# Mutating a nanobody against an IS21-type helix-turn-helix protein

The target was an HTH IS21-type domain-containing protein from Actinomycetota. All structures were computed, and every effect on binding was judged from a model's prediction of the interface, not measured.

Target sequence: MELYQSIRNAVSKEGLSIRATAKEFKVHRREVRRALASAIPPERKTTIKMRPKLGPYESTIRAWLTEDLKVPKKQRHTATRIWQRLVDECGADVSVSAVRVMVRELRS

Starting nanobody sequence: DVQLQESGGGLVQAGGSLRLSCAASGSISSFNVMGWWRQAPGKEREFVARIDIYGNIRLADSVKGRFTISIDSAENTLALQMNRLKPEDTAVYYCFALSGTIYWGQGTQVTVSS

Folding the sequences together gives this model.
């Protein structure tokens, strides 16, 4: 296990490639990958994969909703206005229904 | 501050090809969406193409089959390959990029002569 920790540090802390780490430690590249796999936490992937068309625009929607908090309630975006801006300004190909759902979720 | 710079515009005869490039001052991988819009004289700006962070592509119907959008990670550029150009493709072409905020380039002129 101390060898695997040294391999992980070479990749994660020192920025060595898998190939360079294998050469440095005189191991096969599969052993480098095994050391990385045994200690790397799983990445979170759920939110992005749930909305493939709308997901790339989520940060923009959040930014617009955050800007809304700086103005009076009557001047804030409706979900329909957000949808219209995504289509008209950002090239989105999304339904207004999907935008309404995301806006409600982001506001809660 | 992000800056986008278009290049590759010019004069070309109908049926010809041009390749537009858009260079970003920061890493192109930081954008969720990148694409192209165009504006012809006397017309409103219209959507041409975009590619998102997942590689999903949308093309306007008027350019499908003739234009190809791609990202060149090695050159840190967005590209638009324009084939079988028509006089109605004459416009100023703008690069755009989205990362919370919308960023626009200054535009490059494309002129297609008949």
């Amino acid at each position: 296990m101390e060898l695997y920790q040294s391999i992980r540090n070479a990749v994660s802390k020192e920025g060595l490639s898998i190939r360079a780490t294998a050469k440095e430690f005189k191991v096969h590249r599969r052993e480098v990958r095994r050391a990385l796999a045994s200690a790397i936490p799983p990445e979170r992937k759920t939110t992005i994969k749930m909305r493939p068309k709308l997901g790339p625009y989520e940060s923009t929607i959040r930014a617009w909703l955050t800007e809304d908090l700086k103005v009076p309630k009557k001047q804030r975006h409706t979900a329909t206005r957000i949808w219209q801006r995504l289509v008209d300004e950002c090239g989105a190909d999304v339904s207004v229904s999907a935008v309404r759902v995301m806006v409600r979720e982001l506001r809660s | 501050d992000v800056q986008l710079q278009e290049s590759g515009g010019g004069l070309v005869q109908a049926g010809g090809s041009l390749r537009l490039s858009c260079a970003a001052s920061g890493s192109i991988s930081s954008f969720n969406v990148m694409g192209w819009w165009r504006q012809a004289p006397g017309k409103e700006r219209e959507f041409v193409a975009r590619i998102d962070i997942y590689g999903n592509i949308r093309l306007a119907d008027s350019v499908k089959g003739r234009f190809t959008i791609s990202i060149d990670s090695a050159e840190n550029t967005l590209a638009l390959q324009m084939n079988r150009l028509k006089p109605e493709d004459t416009a100023v072409y703008y690069c755009f990029a989205l990362s919370g905020t919308i960023y626009w380039g200054q535009g490059t002129q494309v002129t297609v002569s008949s």

Residues are numbered sequentially along each chain, not by an antibody scheme.

The starting design sat across two stretches of the target. On the helix containing target Pro56, Tyr57, Ser59 and Thr60, it placed Asn32 and Val33 from CDR1, Asp52 and Tyr54 from CDR2, and Leu98 and Gly100 from CDR3. The second stretch, target Asp88 to Ala92, ran from a helix into a loop. There, framework Trp37 and Phe47 packed alongside CDR3 Phe96 and Ile102, while CDR2 Arg50 and Arg58 hydrogen-bonded to the target backbone. This design served as the current lead until a variant overtook it.

## Step 1: N32M and G100S

With N32M and G100S, predicted affinity fell steeply. Asn32 had rested on target Pro56 and hydrogen-bonded to target Ser59, while the Gly100 backbone had bonded to target Thr60. The variant could not be docked with confidence. Methionine lacks asparagine's polar amide, and serine adds a side chain where glycine may have allowed a close approach, so either could have been responsible.

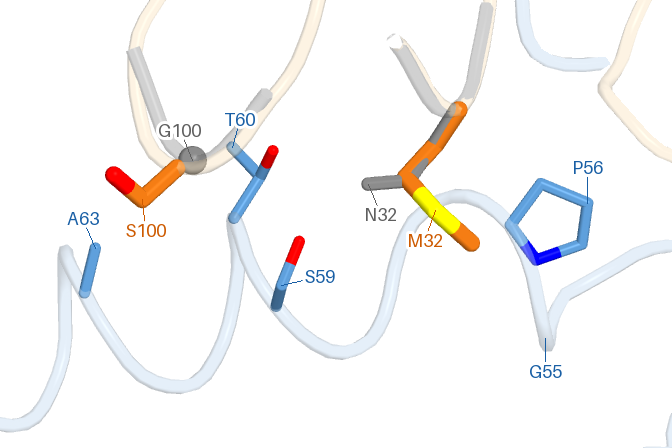
N32M and G100S, with old side chains in gray, new ones in orange, and target residues including Pro56, Ser59 and Thr60 in blue. Dashes in these pictures mark polar contacts in a single prediction; the description keeps to bonds found in a majority of the models.

## Step 2: Y54V and G100S

Y54V with G100S came out far behind in the prediction. Tyr54 had lain against target Pro56, and the variant had no reliable binding position. Aromatic rings stack well on proline, which valine cannot imitate, but the change at Gly100 was again a possible cause.

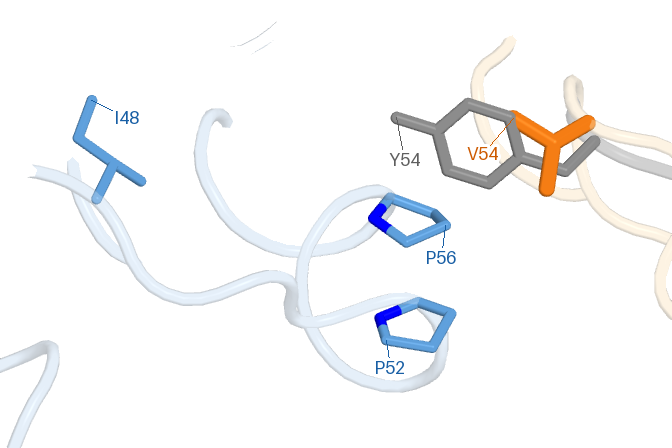
Y54V with target Ile48, Pro52 and Pro56.

## Step 3: R58K and G100Y

Combining R58K with G100Y was predicted to be strongly deleterious. Arg58 had hydrogen-bonded to the backbone of target Gly91 and Ala92. The variant's placement was uncertain, but since lysine keeps the positive charge, a bulky tyrosine beside target Thr60 seemed the likelier problem.

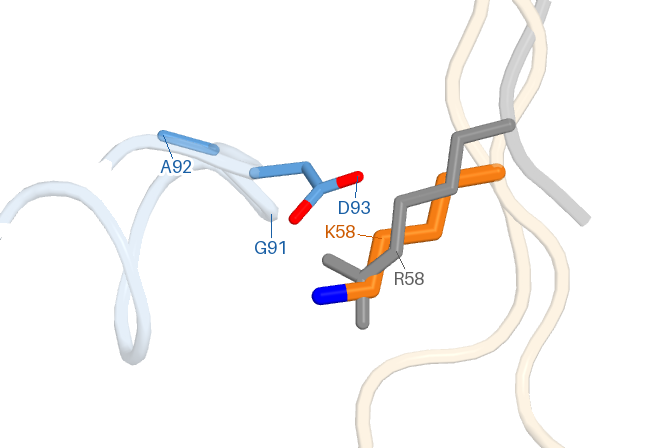
R58K with target Gly91, Ala92 and Asp93.

## Step 4: R50I and Y54R

Predicted affinity dropped sharply with R50I and Y54R, and no dependable complex emerged. Arg50 had linked the two target stretches by hydrogen-bonding to Tyr57 and the Gly91 backbone, which an isoleucine side chain cannot do. The other mutation replaced the ring on target Pro56 with a flexible, charged chain.

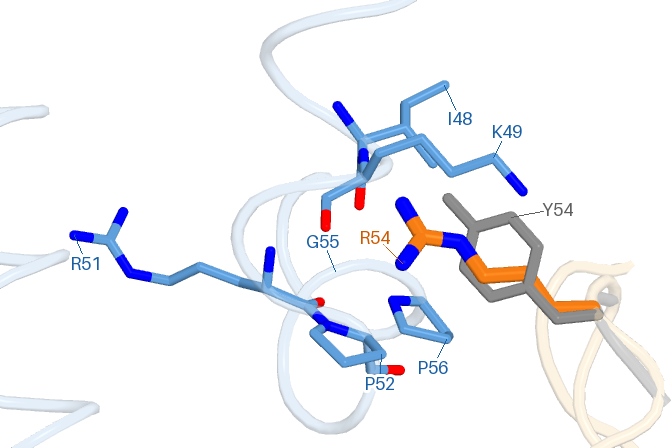
Y54R with target residues including Arg51, Pro52 and Pro56.

## Step 5: N32Y and I102Y

N32Y and I102Y put the variant well behind in the prediction, with its position unresolved. Asn32 had met target Pro56 and Ser59, and Ile102 had packed against target Cys90. Either site may have lacked room for a tyrosine.

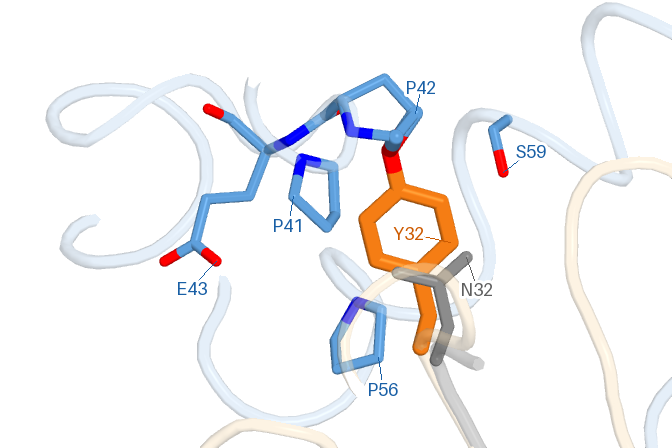
N32Y with target residues including Pro56 and Ser59.

## Step 6: D52T and F96W

D52T and F96W came out ahead in the prediction, and both were carried forward in the current lead. Thr52 packed against target Pro56 as Asp52 had, and Trp96 took over from Phe96 on target Cys90. Meanwhile, Trp37 lost its packing on target Asp88, and Ile102 drew back from Cys90.

An uncharged threonine may suit proline better than a carboxylate does, and the larger indole may cover the cysteine more fully. The pairing left their shares of the gain unknown.

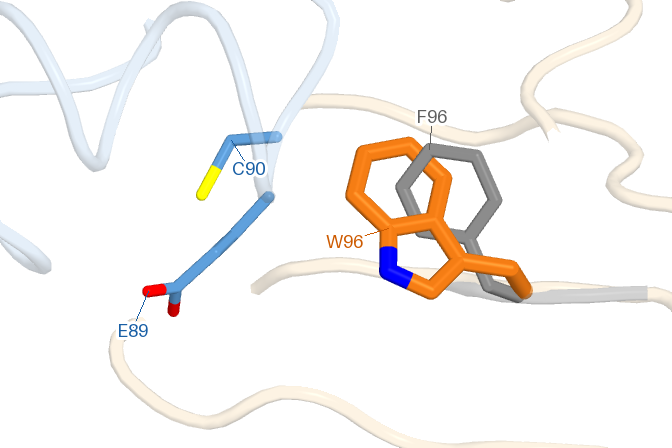
F96W with target Glu89 and Cys90.

## Step 7: N32V and G100S

N32V with G100S caused a large fall in predicted affinity and left no trustworthy docking. In the current lead, the Gly100 backbone bonded to both Ser59 and Thr60 of the target, an approach that even serine might obstruct. Valine also could not reproduce Asn32's hydrogen bond to target Ser59.

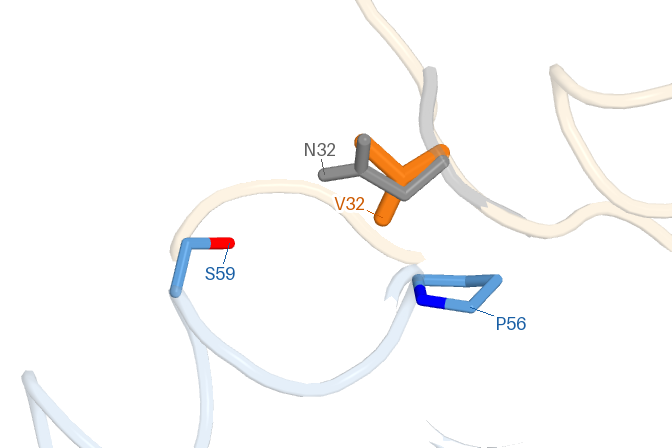
N32V with target Pro56 and Ser59.

## Step 8: S27Y and R50Y

The prediction placed S27Y with R50Y far behind, without settling on a binding arrangement. Ser27 in CDR1 had made no consistent target contact, whereas Arg50 had bonded to target Tyr57 and Gly91 and also packed against the latter. Suspicion therefore fell on position 50, where a rigid ring would struggle to mimic arginine's reach and hydrogen-bond donors.

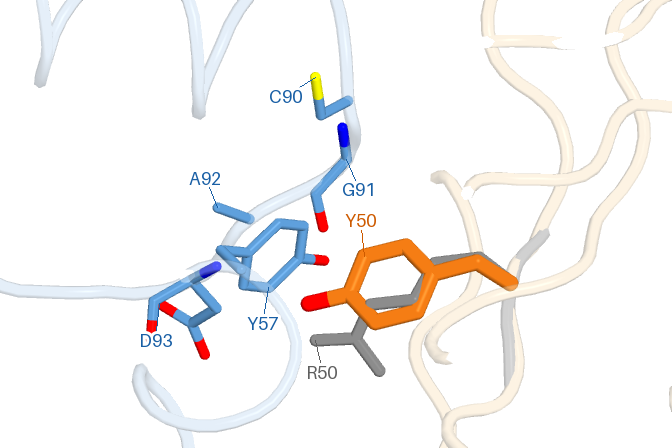
R50Y with target residues including Tyr57, Cys90 and Gly91.

## Step 9: W96F and S99E

W96F and S99E were predicted to be deleterious. Phe96 still packed on target Cys90, and Ile102 returned to that residue, mirroring Step 6. CDR3 position 99 only grazed target Ser59, whether as serine or glutamate. The result was consistent with a preference for tryptophan at 96, though the added negative charge could also have mattered.

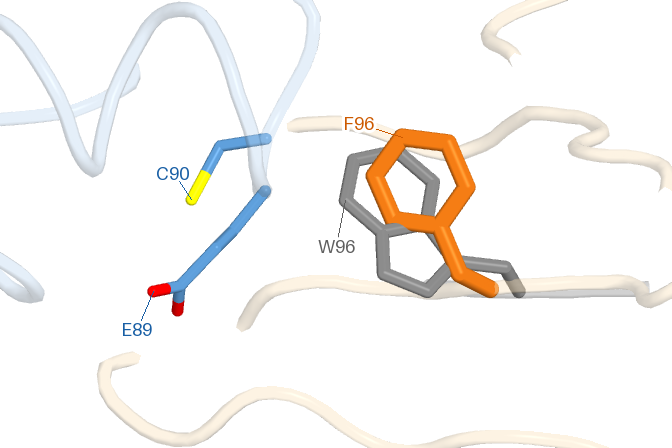
W96F with target Glu89 and Cys90.

## Step 10: N32D and R58K

Predicted affinity rose with N32D and R58K, and both joined the current lead. Asp32 stayed against target Pro56 but lacked the hydrogen bond to Ser59. Lys58 kept the bond to the target Ala92 backbone and gave up the one to Gly91. Gly100 also lost its bonds to target Ser59 and Thr60.

These losses did not explain the gain. Both mutations were conservative in shape, however, and the acceptance of Lys58 pointed further toward G100Y as the trouble in Step 3.

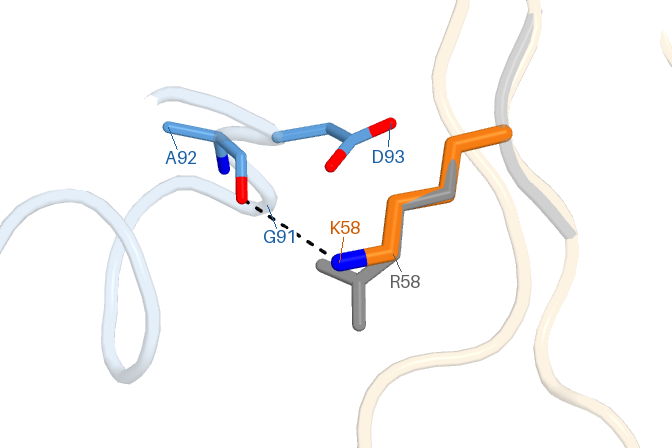
R58K with target Gly91, Ala92 and Asp93.

## Step 11: D32L and T52I

D32L together with T52I was predicted to be highly deleterious, and the complex became uncertain. Asp32 and Thr52 had both packed against target Pro56. More hydrocarbon beside a proline can look attractive, but these sites may have needed small, polar side chains.

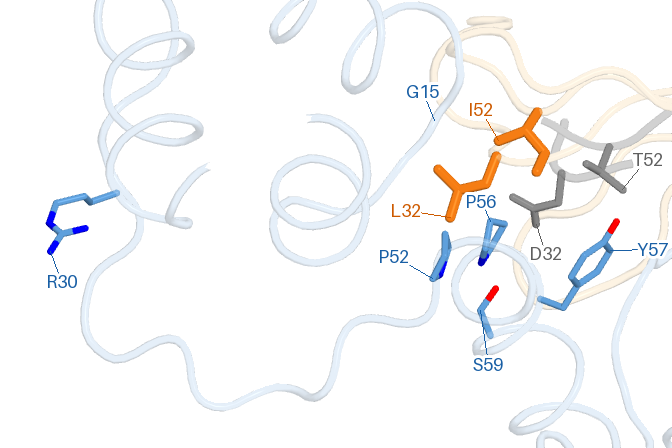
D32L and T52I with target residues including Pro56, Tyr57 and Ser59.

## Step 12: Y54F and K58S

Y54F and K58S sent predicted affinity far down, with no convincing placement. Tyr54 had by now been packing against target Pro52 as well as Pro56. Phenylalanine kept the ring but lost the hydroxyl, while serine was probably too short to replace Lys58's bond to the target Ala92 backbone. The two effects could not be separated.

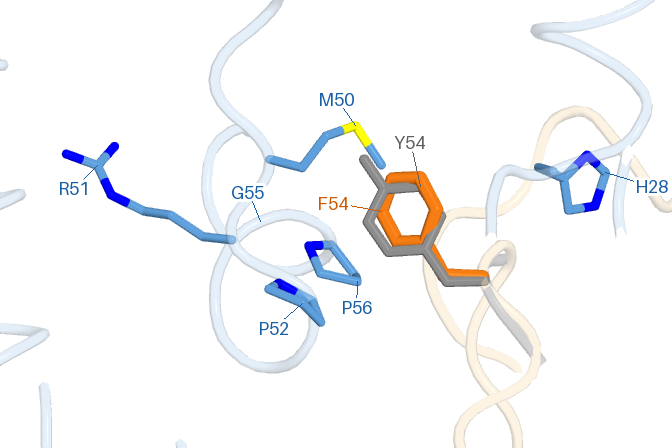
Y54F with target residues including Pro52, Gly55 and Pro56.

## Step 13: D32E and R50G

The variant carrying D32E and R50G finished far behind in the prediction and could not be positioned reliably. Glutamate lengthened the side chain that had rested on target Pro56. Glycine removed the side chain bonding to target Tyr57 and Gly91 altogether, plausibly the more damaging change.

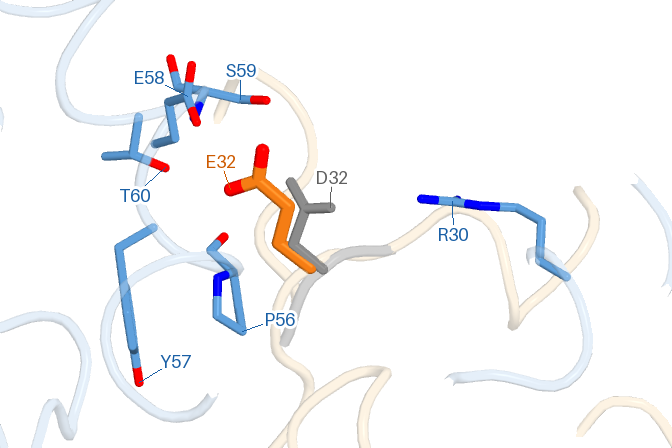
D32E with target residues including Pro56, Glu58 and Ser59.

## Step 14: I53L and Y54H

I53L with Y54H lowered predicted affinity greatly. The nanobody still docked, and its position 53 made no lasting target contact before or after. His54 kept the packing on target Pro56 but lost that on Pro52. This suggested that the smaller ring could not span both prolines, although Leu53 might have affected the CDR2 loop indirectly.

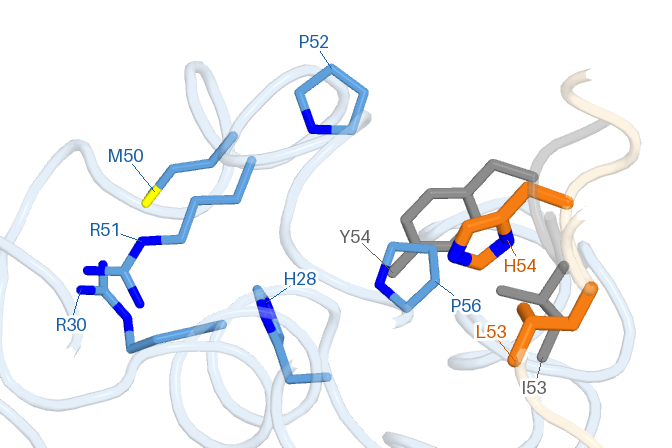
Y54H and I53L with target residues including Pro52 and Pro56.

## Step 15: Y54H and L98D

Pairing Y54H with L98D was predicted to be severely deleterious. Leu98 had nestled among target Tyr57, Thr60 and Cys90, where aspartate would put a charge into a largely nonpolar site. Unlike the previous His54 variant, this one had no credible docking, hinting at an additional cost from losing leucine.

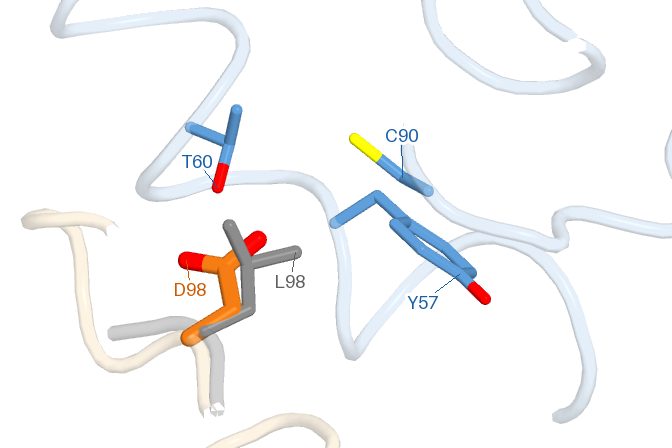
L98D with target Tyr57, Thr60 and Cys90.

## Step 16: Y54K and I102Q

Predicted affinity plunged with Y54K and I102Q, leaving the binding position in doubt. Ile102 had only brushed target Cys90, so it had little direct contact to lose. The likelier cause was exchanging Tyr54 for a lysine with no flat face to offer target Pro52 and Pro56.

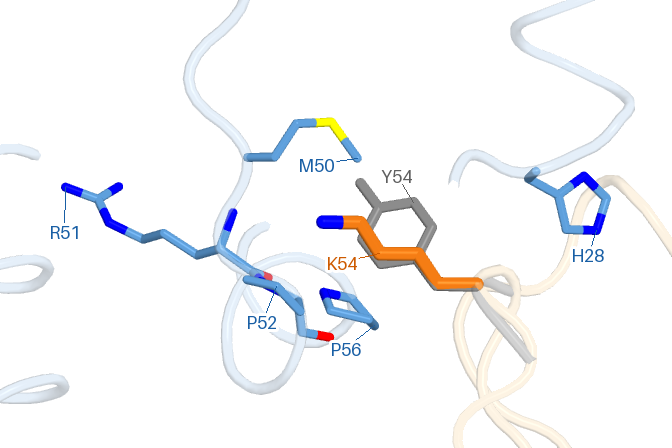
Y54K with target residues including Arg51, Pro52 and Pro56.

## Step 17: V33Y and N56D

V33Y and N56D came out a long way behind in the prediction, with no well-defined complex. Val33 had packed against target Tyr57, while Asn56 in CDR2 had only skimmed target Pro52. A much larger side chain at 33 could have crowded the interface, though the pair did not isolate that effect.

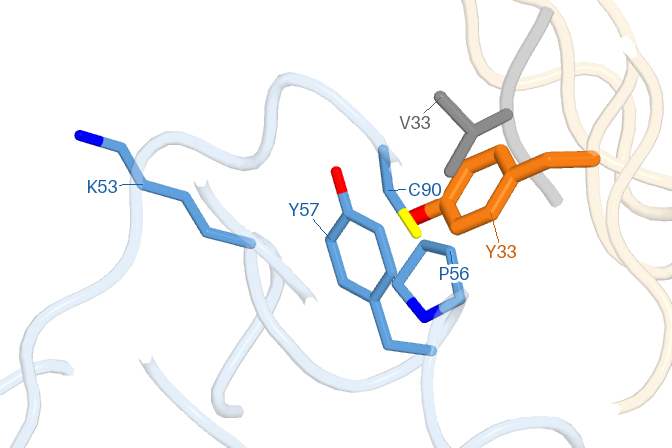
V33Y with target Lys53, Pro56, Tyr57 and Cys90.

## Step 18: N56D and I102S

N56D and I102S were predicted to be beneficial, and both entered the current lead. Where Asn56 had hardly reached the target, Asp56 packed against target Lys53 and formed a salt bridge with it. Ser102 made no consistent contact, and the Gly100 backbone regained its bond to target Thr60.

The new charge pair was the most visible explanation, though Ser102 may have contributed. The result also made V33Y the likelier cause of the fall in Step 17.

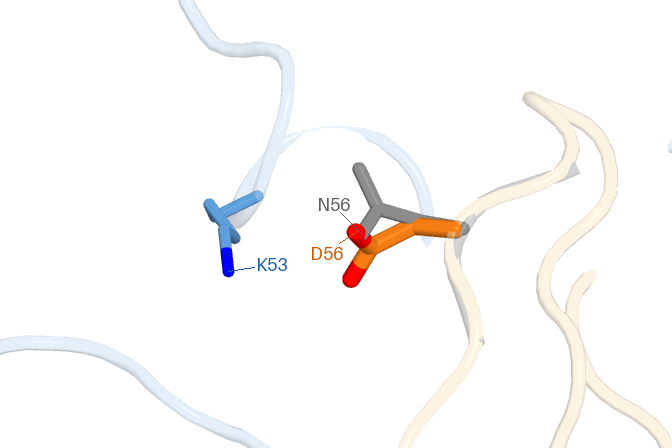
N56D with target Lys53.

## The final design

The best design overall carried N32D, D52T, N56D, R58K, F96W and I102S, and came out far ahead of the start in the prediction. In its confidently modelled interface, Asp32 hydrogen-bonded to target Ser59, and Tyr54 lay against target Lys49, Pro52, Gly55 and Pro56.

Final nanobody sequence: DVQLQESGGGLVQAGGSLRLSCAASGSISSFDVMGWWRQAPGKEREFVARITIYGDIKLADSVKGRFTISIDSAENTLALQMNRLKPEDTAVYYCWALSGTSYWGQGTQVTVSS

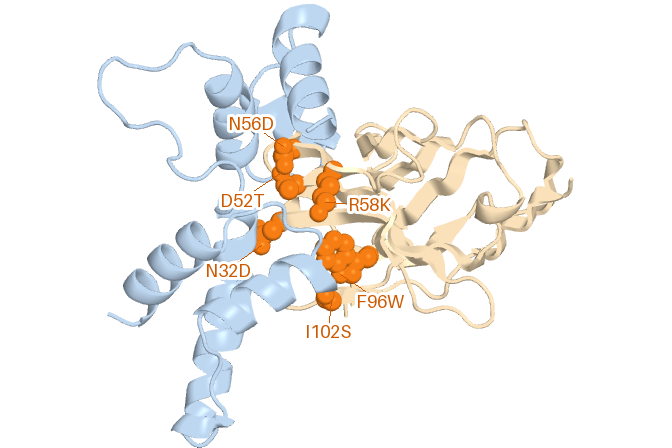
The whole final complex, with the target in pale blue, the nanobody in pale orange, and side chains that differ from the start as orange spheres.

## What this target wants from a binder

Because mutations came in pairs, each preference was an inference. Around target Pro56, the predictions favored tyrosine at binder position 54, with small polar residues at 32 and 52, namely aspartate and threonine. Against target Tyr57 and Cys90, they favored a nonpolar patch of Val33, Leu98 and Trp96. Framework Trp37 and Phe47 packed alongside but were never varied.

For polar contacts, the predictions favored Arg50 linking target Tyr57 to the Gly91 backbone, a long basic residue at 58 reaching the target Ala92 backbone, and aspartate at 56 facing target Lys53. Glycine at 100 appeared to suit the close approach to target Thr60, while position 102 tolerated a small serine.

Every variant that replaced Arg50, Tyr54 or Gly100 fell far behind in the prediction. The other changes to avoid, on this evidence, were longer or hydrophobic side chains at 32, extra bulk at 33 and a charge at 98.